# Nanobody interactions with a Mycoplasmatota intracellular protease/amidase

The target was an intracellular protease/amidase from Mycoplasmatota, with the sequence: MKLLIITLENFQDLELVGFLVTVKRAKIFNEISYFNLEKASVTGQFNIVKLTTNTTLNYQEYDAVYIPGGRAAQQLRKDKKTLEVIKYFLDNNKWVFAICDVPNALYETGLLKGYKFVGYPIENQQRPQGFF

The starting nanobody, numbered sequentially along its chain, was: QVQLQESGGGLVQAGGSLRLSCAVSGISISDVPMYWYRQAPGKQRELVAIIIDEQPGYYADSAKGRFTISRDNTKNTVYLQMDNLKPEDTAVYYCNAWDDGRDYWGQGTQVTVSS

Computed backbone of the complex, before any changes:
């Protein structure tokens, strides 16, 4: 299976690294690619992780997408081109992994219509979601 | 043909209020994410608020606590209530609909806040 990781500027460094360690240990994916529509290099919000990213890959060849959270989720709300990439995975019944504020952004922009989700800045309880 | 028309802008003193309207024709705004943006002279356009259903979804930090986005689906209209206006709120305010991958923009309405 092929994993696409959407790495926006100011993504949460731990959320990327933690997910990567988990999926690498599980050996679920035989290809993992970092993707950003506009930037060939991105830096996490804590300036710990710096990545070279692909700007011109065919994301439609991928089986799953992961979107780490962080301050990047604020920009995602207005980044309609990136939202269209995520919508492709949702519309084609492919795997979408989203964490932190990303599920909120996906809901607010209409991508999660008909889905149940939880998104919250203080983990788990204060917005289990709730807001429908 | 989809059209968005903003109205309700104008000149207001600091501390005052304005209510912007965005009348939409050619599509129903039901289940369509509706946005307000603003652009001050010489600055990039910035997001102010998003509404997808009858409850507000998101406010930018500059708008929280002072601005309220709402909608009336029977009038196919979105509103931005702006309270406690400050000179830094001076901008052209744009209504935006993002429907089925297509962006629709109004022409904007000028808001000018004098000190």
């Amino acid at each position: 299976m092929k994993l696409l990781i959407i790495t926006l500027e100011n993504f949460q460094d731990l959320e990327l690294v933690g997910f990567l360690v988990t999926v690498k240990r599980a050996k679920i994916f035989n290809e993992i690619s970092y993707f950003n529509l506009e930037k060939a290099s991105v830096t996490g919000q804590f300036n710990i992780v710096k990545l070279t990213t692909n700007t011109t890959l065919n994301y439609q060849e991928y089986d799953a997408v992961y979107i780490p959270g962080g301050r990047a989720a604020q920009q995602l709300r207005k980044d309609k081109k990136t939202l269209e990439v995520i919508k492709y995975f949702l519309d084609n019944n492919k795997w979408v992994f989203a964490i932190c504020d990303v599920p909120n952004a996906l809901y607010e922009t209409g991508l999660l219509k008909g889905y149940k989700f939880v998104g919250y800045p203080i983990e788990n309880q204060q917005r289990p979601q709730g807001f429908f | 043909q989809v059209q968005l028309q903003e109205s309700g802008g104008g000149l207001v003193q600091a501390g005052g209020s304005l209510r912007l309207s965005c009348a939409v024709s050619g599509i129903s705004i039901s289940d369509v994410p509706m946005y307000w943006y603003r652009q001050a002279p010489g600055k990039q356009r910035e997001l102010v608020a998003i509404i997808i259903d009858e409850q507000p979804g998101y406010y930018a930090d500059s708008a929280k606590g002072r601005f309220t986005i709402s909608r009336d689906n029977t009038k196919n209209t979105v509103y931005l209530q702006m309270d406690n206006l400050k000179p830094e709120d001076t901008a052209v305010y744009y209504c935006n609909a993002w429907d089925d991958g297509r962006d629709y923009w109004g022409q904007g309405t000028q808001v000018t806040v004098s000190s």

Every structure and binding outcome described here was predicted by computation, not measured.

## The CDR loops around Lys80 and Thr109

The first step changed the nanobody's aspartate 31 to serine, tryptophan 98 to phenylalanine and aspartate 100 to glycine, and was computed to be strongly unfavorable against the starting template. Trp98, in CDR3, had rested against the target's Lys80, Leu83, Glu84, Thr109 and Leu111, while Asp31, in CDR1, had a backbone hydrogen bond to the target's Lys113. The variant could not be placed reliably, although a smaller ring plausibly covered less of the Trp98 patch.

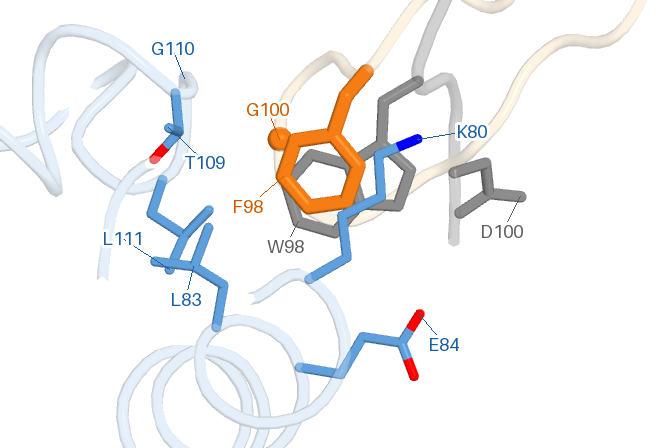
Tryptophan 98 to phenylalanine and aspartate 100 to glycine near the target's Lys80, Leu83 and Leu111, with old side chains gray, new ones orange and target residues blue. The close-ups each come from a single predicted structure, whose polar contacts are dashed; the text goes by what most predictions agree on, which may be fewer bonds.

Changing aspartate 53 to asparagine, glycine 57 to threonine and asparagine 96 to serine was likewise computed to be very unfavorable, leaving no dependable pose. Asp53 and Asn96 had hydrogen-bonded to the target's Tyr107 and Lys80, respectively, and losing the former's charge or the latter's reach may have weakened those bonds.

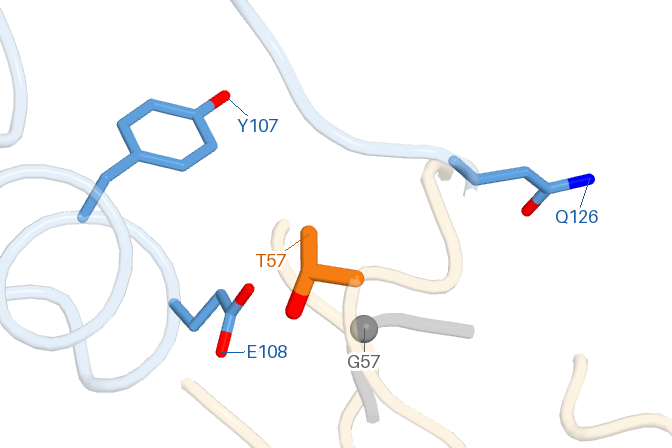
Glycine 57 to threonine beside the target's Tyr107 and Glu108.

The next step, serine 28 to asparagine, proline 33 to alanine and glycine 57 to asparagine, was computed to be markedly unfavorable. Pro33 had lain against the target's Thr109, Gly57 had grazed its Glu108, and Ser28 had no consistent partner. The binding mode became uncertain, perhaps because proline and glycine helped shape their loops.

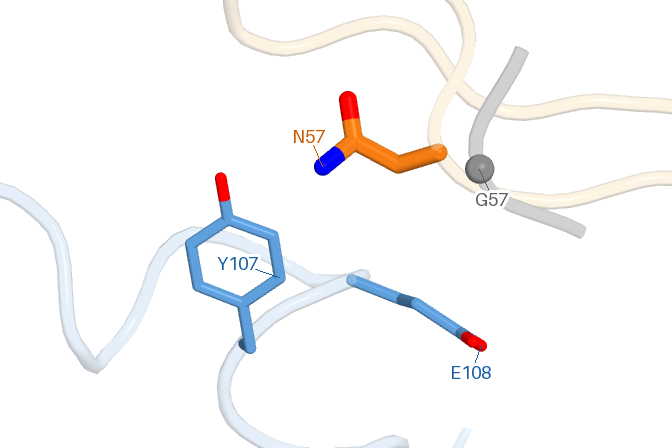
Glycine 57 to asparagine beside the target's Tyr107 and Glu108.

Proline 33 to leucine, isoleucine 52 to serine and tryptophan 98 to phenylalanine were together computed to be unfavorable, and the nanobody shifted. Leu33 still met the target's Thr109, while Ser52 exchanged packing on Tyr107 and Gly110 for a hydrogen bond to the Gly110 backbone. Phe98 retained only the target's Lys80 and Glu84, suggesting a loss of hydrophobic burial. The nanobody's Ile50 and Gln55 gained contacts, but Asp31 and Asp53 lost their hydrogen bonds.

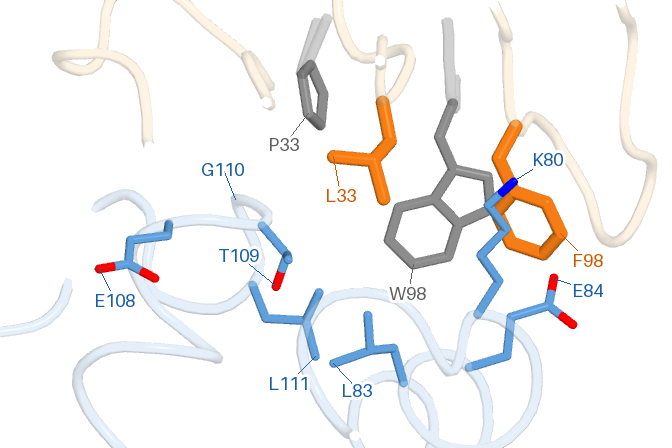
Tryptophan 98 to phenylalanine and proline 33 to leucine near the target's Lys80, Glu84 and Thr109.

For aspartate 31 to tyrosine, proline 33 to isoleucine and aspartate 53 to serine, the result was computed to be strongly unfavorable. These positions had faced the target's Lys113, Thr109 and Tyr107, respectively. Two negative charges and a loop-stiffening ring went at once, and without a credible pose their effects could not be separated.

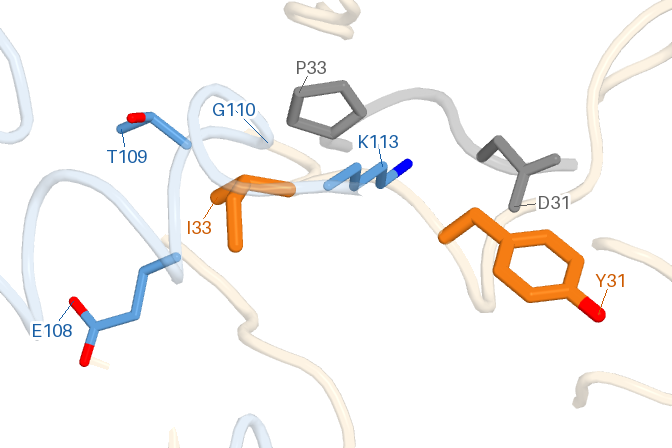
Proline 33 to isoleucine and aspartate 31 to tyrosine near the target's Thr109 and Lys113.

## CDR2 and the surface from Arg77 to Gly110

Changing tyrosine 35 to serine, isoleucine 50 to leucine and tyrosine 58 to phenylalanine was computed to be highly unfavorable, with no reliable placement. Tyr35 had packed against the target's Lys80 and Tyr58 against its Arg77 and Glu108, whereas Ile50 made only glancing contact. Serine offers little surface to a lysine's hydrocarbon stem, which may have contributed.

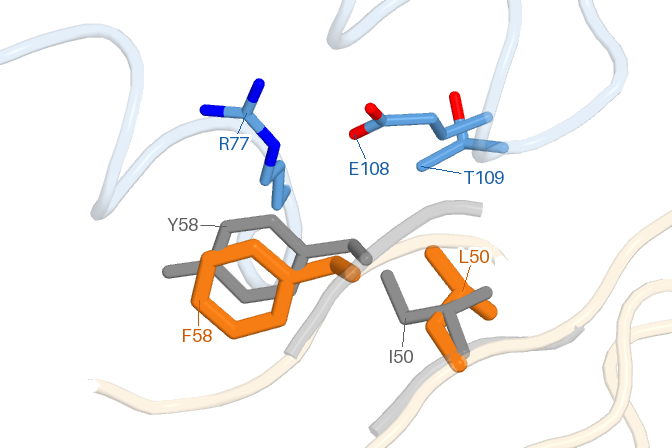
Tyrosine 58 to phenylalanine and isoleucine 50 to leucine, overlaid on the template's pose by the target's Arg77 and Glu108.

Isoleucine 52 to phenylalanine with tyrosine 58 to tryptophan was computed to be very unfavorable. The original residues had covered the target's Tyr107, Gly110, Arg77 and Glu108. Both replacements were bulkier, but the model was too uncertain to show whether size mattered.

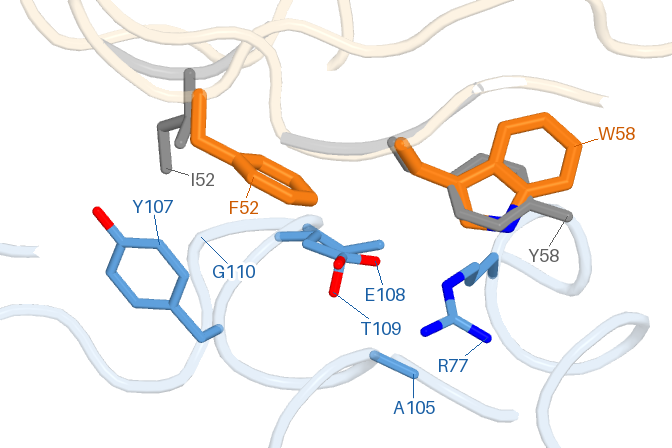
Isoleucine 52 to phenylalanine and tyrosine 58 to tryptophan, overlaid on the template's pose near the target's Arg77, Tyr107 and Glu108.

A step combining tyrosine 35 to asparagine, isoleucine 52 to phenylalanine and glycine 57 to aspartate was also computed to be strongly unfavorable and yielded no trustworthy pose. It removed a ring from beside the target's Lys80 and introduced an acid near its Glu108, where repulsion was possible.

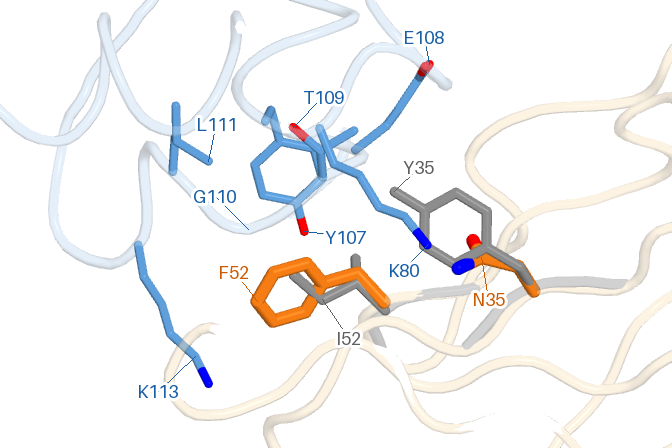
Isoleucine 52 to phenylalanine and tyrosine 35 to asparagine, overlaid on the template's pose near the target's Lys80, Tyr107 and Gly110.

## CDR3 and its neighbors at Lys80, Lys87 and Leu111

Asparagine 96 to aspartate and aspartate 100 to tyrosine were jointly computed to be strongly favorable, and this variant became the template. Position 96 turned its hydrogen bond with the target's Lys80 into a salt bridge. Where Asp100 had lacked a steady partner, Tyr100 packed against the target's Lys87 and Leu111 and hydrogen-bonded to the Thr109 backbone. Charge pairing and added burial could both have helped. Elsewhere, Tyr37 gained a hydrogen bond to the target's Lys80, and Gln55 settled against its Tyr107 as Ile52 moved toward Glu108 and Asp53 lost its bond.

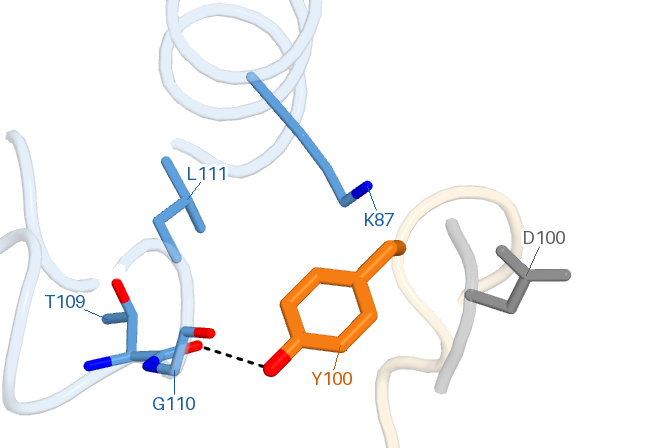
Aspartate 100 to tyrosine near the target's Lys87, Thr109 and Leu111.

On this template, proline 33 to serine, isoleucine 50 to alanine and aspartate 103 to tryptophan were computed to be very unfavorable, and no convincing pose emerged. Tryptophan could not reproduce Asp103's salt bridge with the target's Lys80, and the smaller residues offered less packing surface to its Thr109 and Arg77.

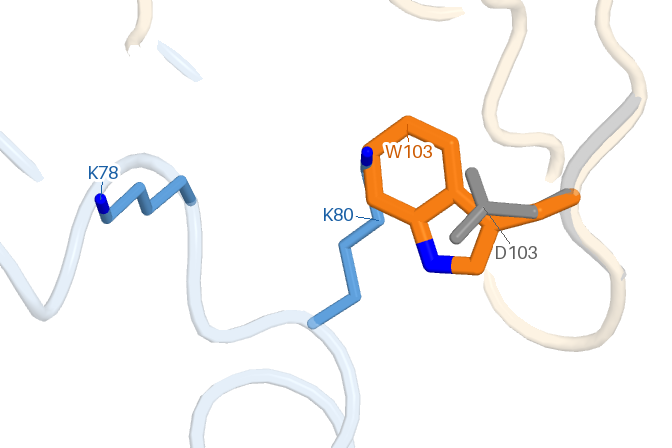
Aspartate 103 to tryptophan, overlaid on the template's pose beside the target's Lys78 and Lys80.

Pairing proline 33 to serine with tyrosine 35 to tryptophan was computed to be markedly unfavorable. Ser33 replaced packing on the target's Thr109 with a hydrogen bond to its backbone, while Tyr100 lost its own bond there. Trp35 touched the target's Lys80 and Thr109 but, lacking tyrosine's hydroxyl, gave up a hydrogen bond to the Arg77 backbone. The new contacts apparently did not compensate.

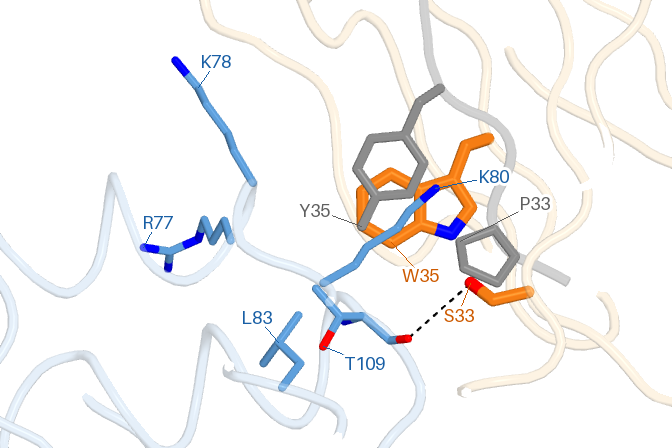
Tyrosine 35 to tryptophan and proline 33 to serine near the target's Arg77, Lys80 and Thr109.

## The CDR2 and CDR3 edges of the interface

Isoleucine 52 to phenylalanine and tyrosine 58 to tryptophan, repeated on the current template, were computed to be strongly unfavorable. Ile52 had touched only the target's Glu108, whereas Phe52 took over both Arg77 and Glu108, previously covered by Tyr58. Trp58 lay against the target's Lys78 instead, suggesting a poorer seating of CDR2.

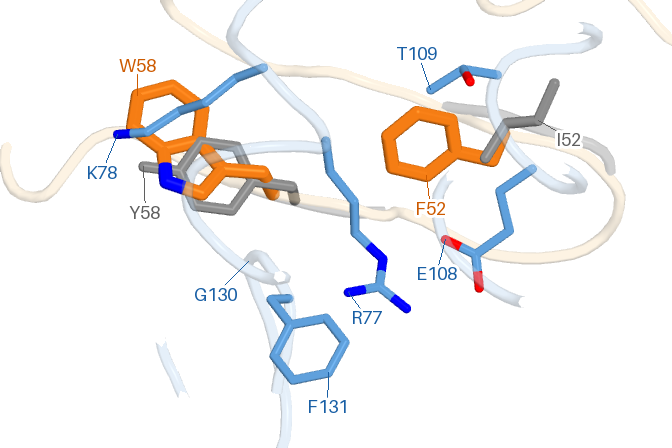
Tyrosine 58 to tryptophan and isoleucine 52 to phenylalanine near the target's Arg77, Lys78 and Glu108, with the template overlaid on the variant's pose.

Changing glutamine 55 to valine and tyrosine 100 to aspartate was computed to be unfavorable. Val55 lost glutamine's packing and backbone hydrogen bond with the target's Tyr107, and Asp100 held none of tyrosine's contacts. A new salt bridge from Asp31 to the target's Lys113 seemingly could not offset these losses.

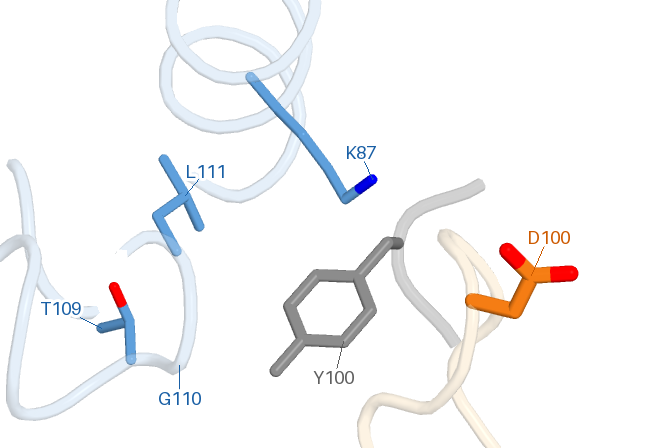
Tyrosine 100 to aspartate near the target's Lys87, Thr109 and Leu111.

Tyrosine 35 to glutamate, tryptophan 98 to glutamine and aspartate 103 to glutamate were computed to be highly unfavorable, leaving the pose unresolved. All three original residues had engaged the target's Lys80, and Trp98 had also hydrogen-bonded to its Glu84. Extra negative charge was probably no substitute for two aromatic rings.

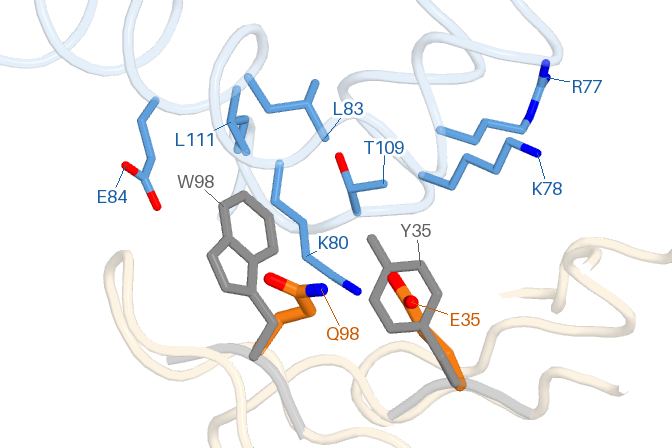
Tryptophan 98 to glutamine and tyrosine 35 to glutamate, overlaid on the template's pose around the target's Lys80, Leu83 and Glu84.

The combination of isoleucine 52 to phenylalanine, tyrosine 58 to tryptophan and glycine 101 to arginine was computed to be favorable and became the template. Phe52 now lay on the target's Gly110 and Lys113, Trp58 preserved the contacts with Arg77 and Glu108, and the framework's Leu47 reached the target's Lys78. Only Arg101 distinguished this variant from the unfavorable pair on the same template, yet, like glycine, it merely brushed the target's Glu84. Its contacts therefore did not explain the reversal.

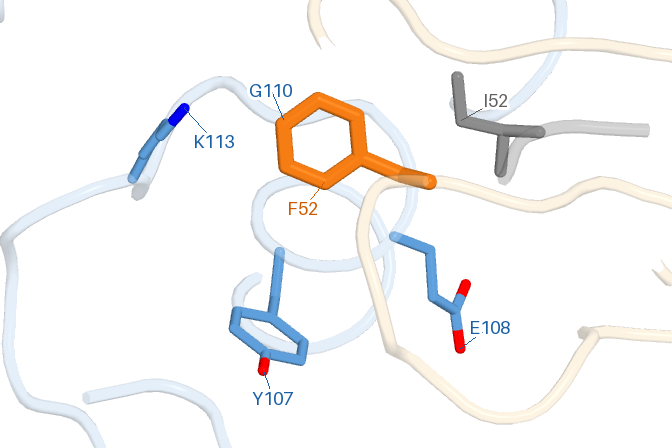
Isoleucine 52 to phenylalanine near the target's Glu108, Gly110 and Lys113.

## The interface as a whole

The best design carried Phe52, Trp58, Asp96, Tyr100 and Arg101, had a confidently modelled interface, and was computed to be far more favorable than the start. Its sequence was: QVQLQESGGGLVQAGGSLRLSCAVSGISISDVPMYWYRQAPGKQRELVAIIFDEQPGWYADSAKGRFTISRDNTKNTVYLQMDNLKPEDTAVYYCDAWDYRRDYWGQGTQVTVSS

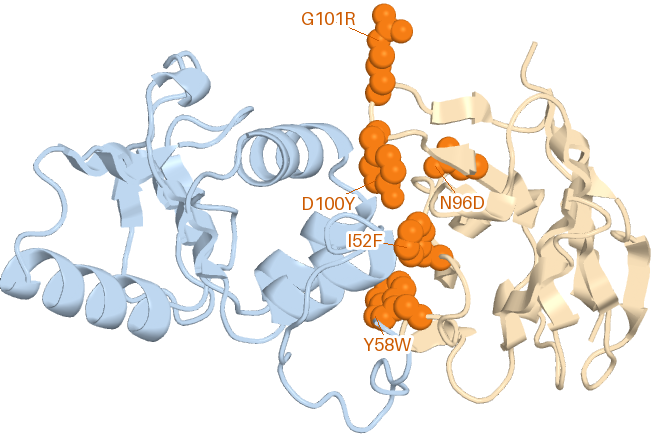
The final complex, with the target pale blue, the nanobody pale orange and side chains differing from the start as orange spheres.

The predictions favored surrounding the target's Lys80 with acids at nanobody positions 96 and 103 and aromatic rings at 35 and 98, with Trp98 extending over the target's Leu83, Glu84 and Leu111. They also favored Tyr100 against the target's Lys87 and Leu111, Pro33 against Thr109, and an aromatic at 58 over Arg77 and Glu108. Side chains able to bond to the target's backbone were retained at 35, 55 and 100.

Combinations that removed the rings at 35 or 98, replaced Pro33 or gave Gly57 a side chain were disfavored, although none of these changes was tested alone. Enlarging both 52 and 58 was favored only alongside Arg101, so the predictions supported carrying those three together.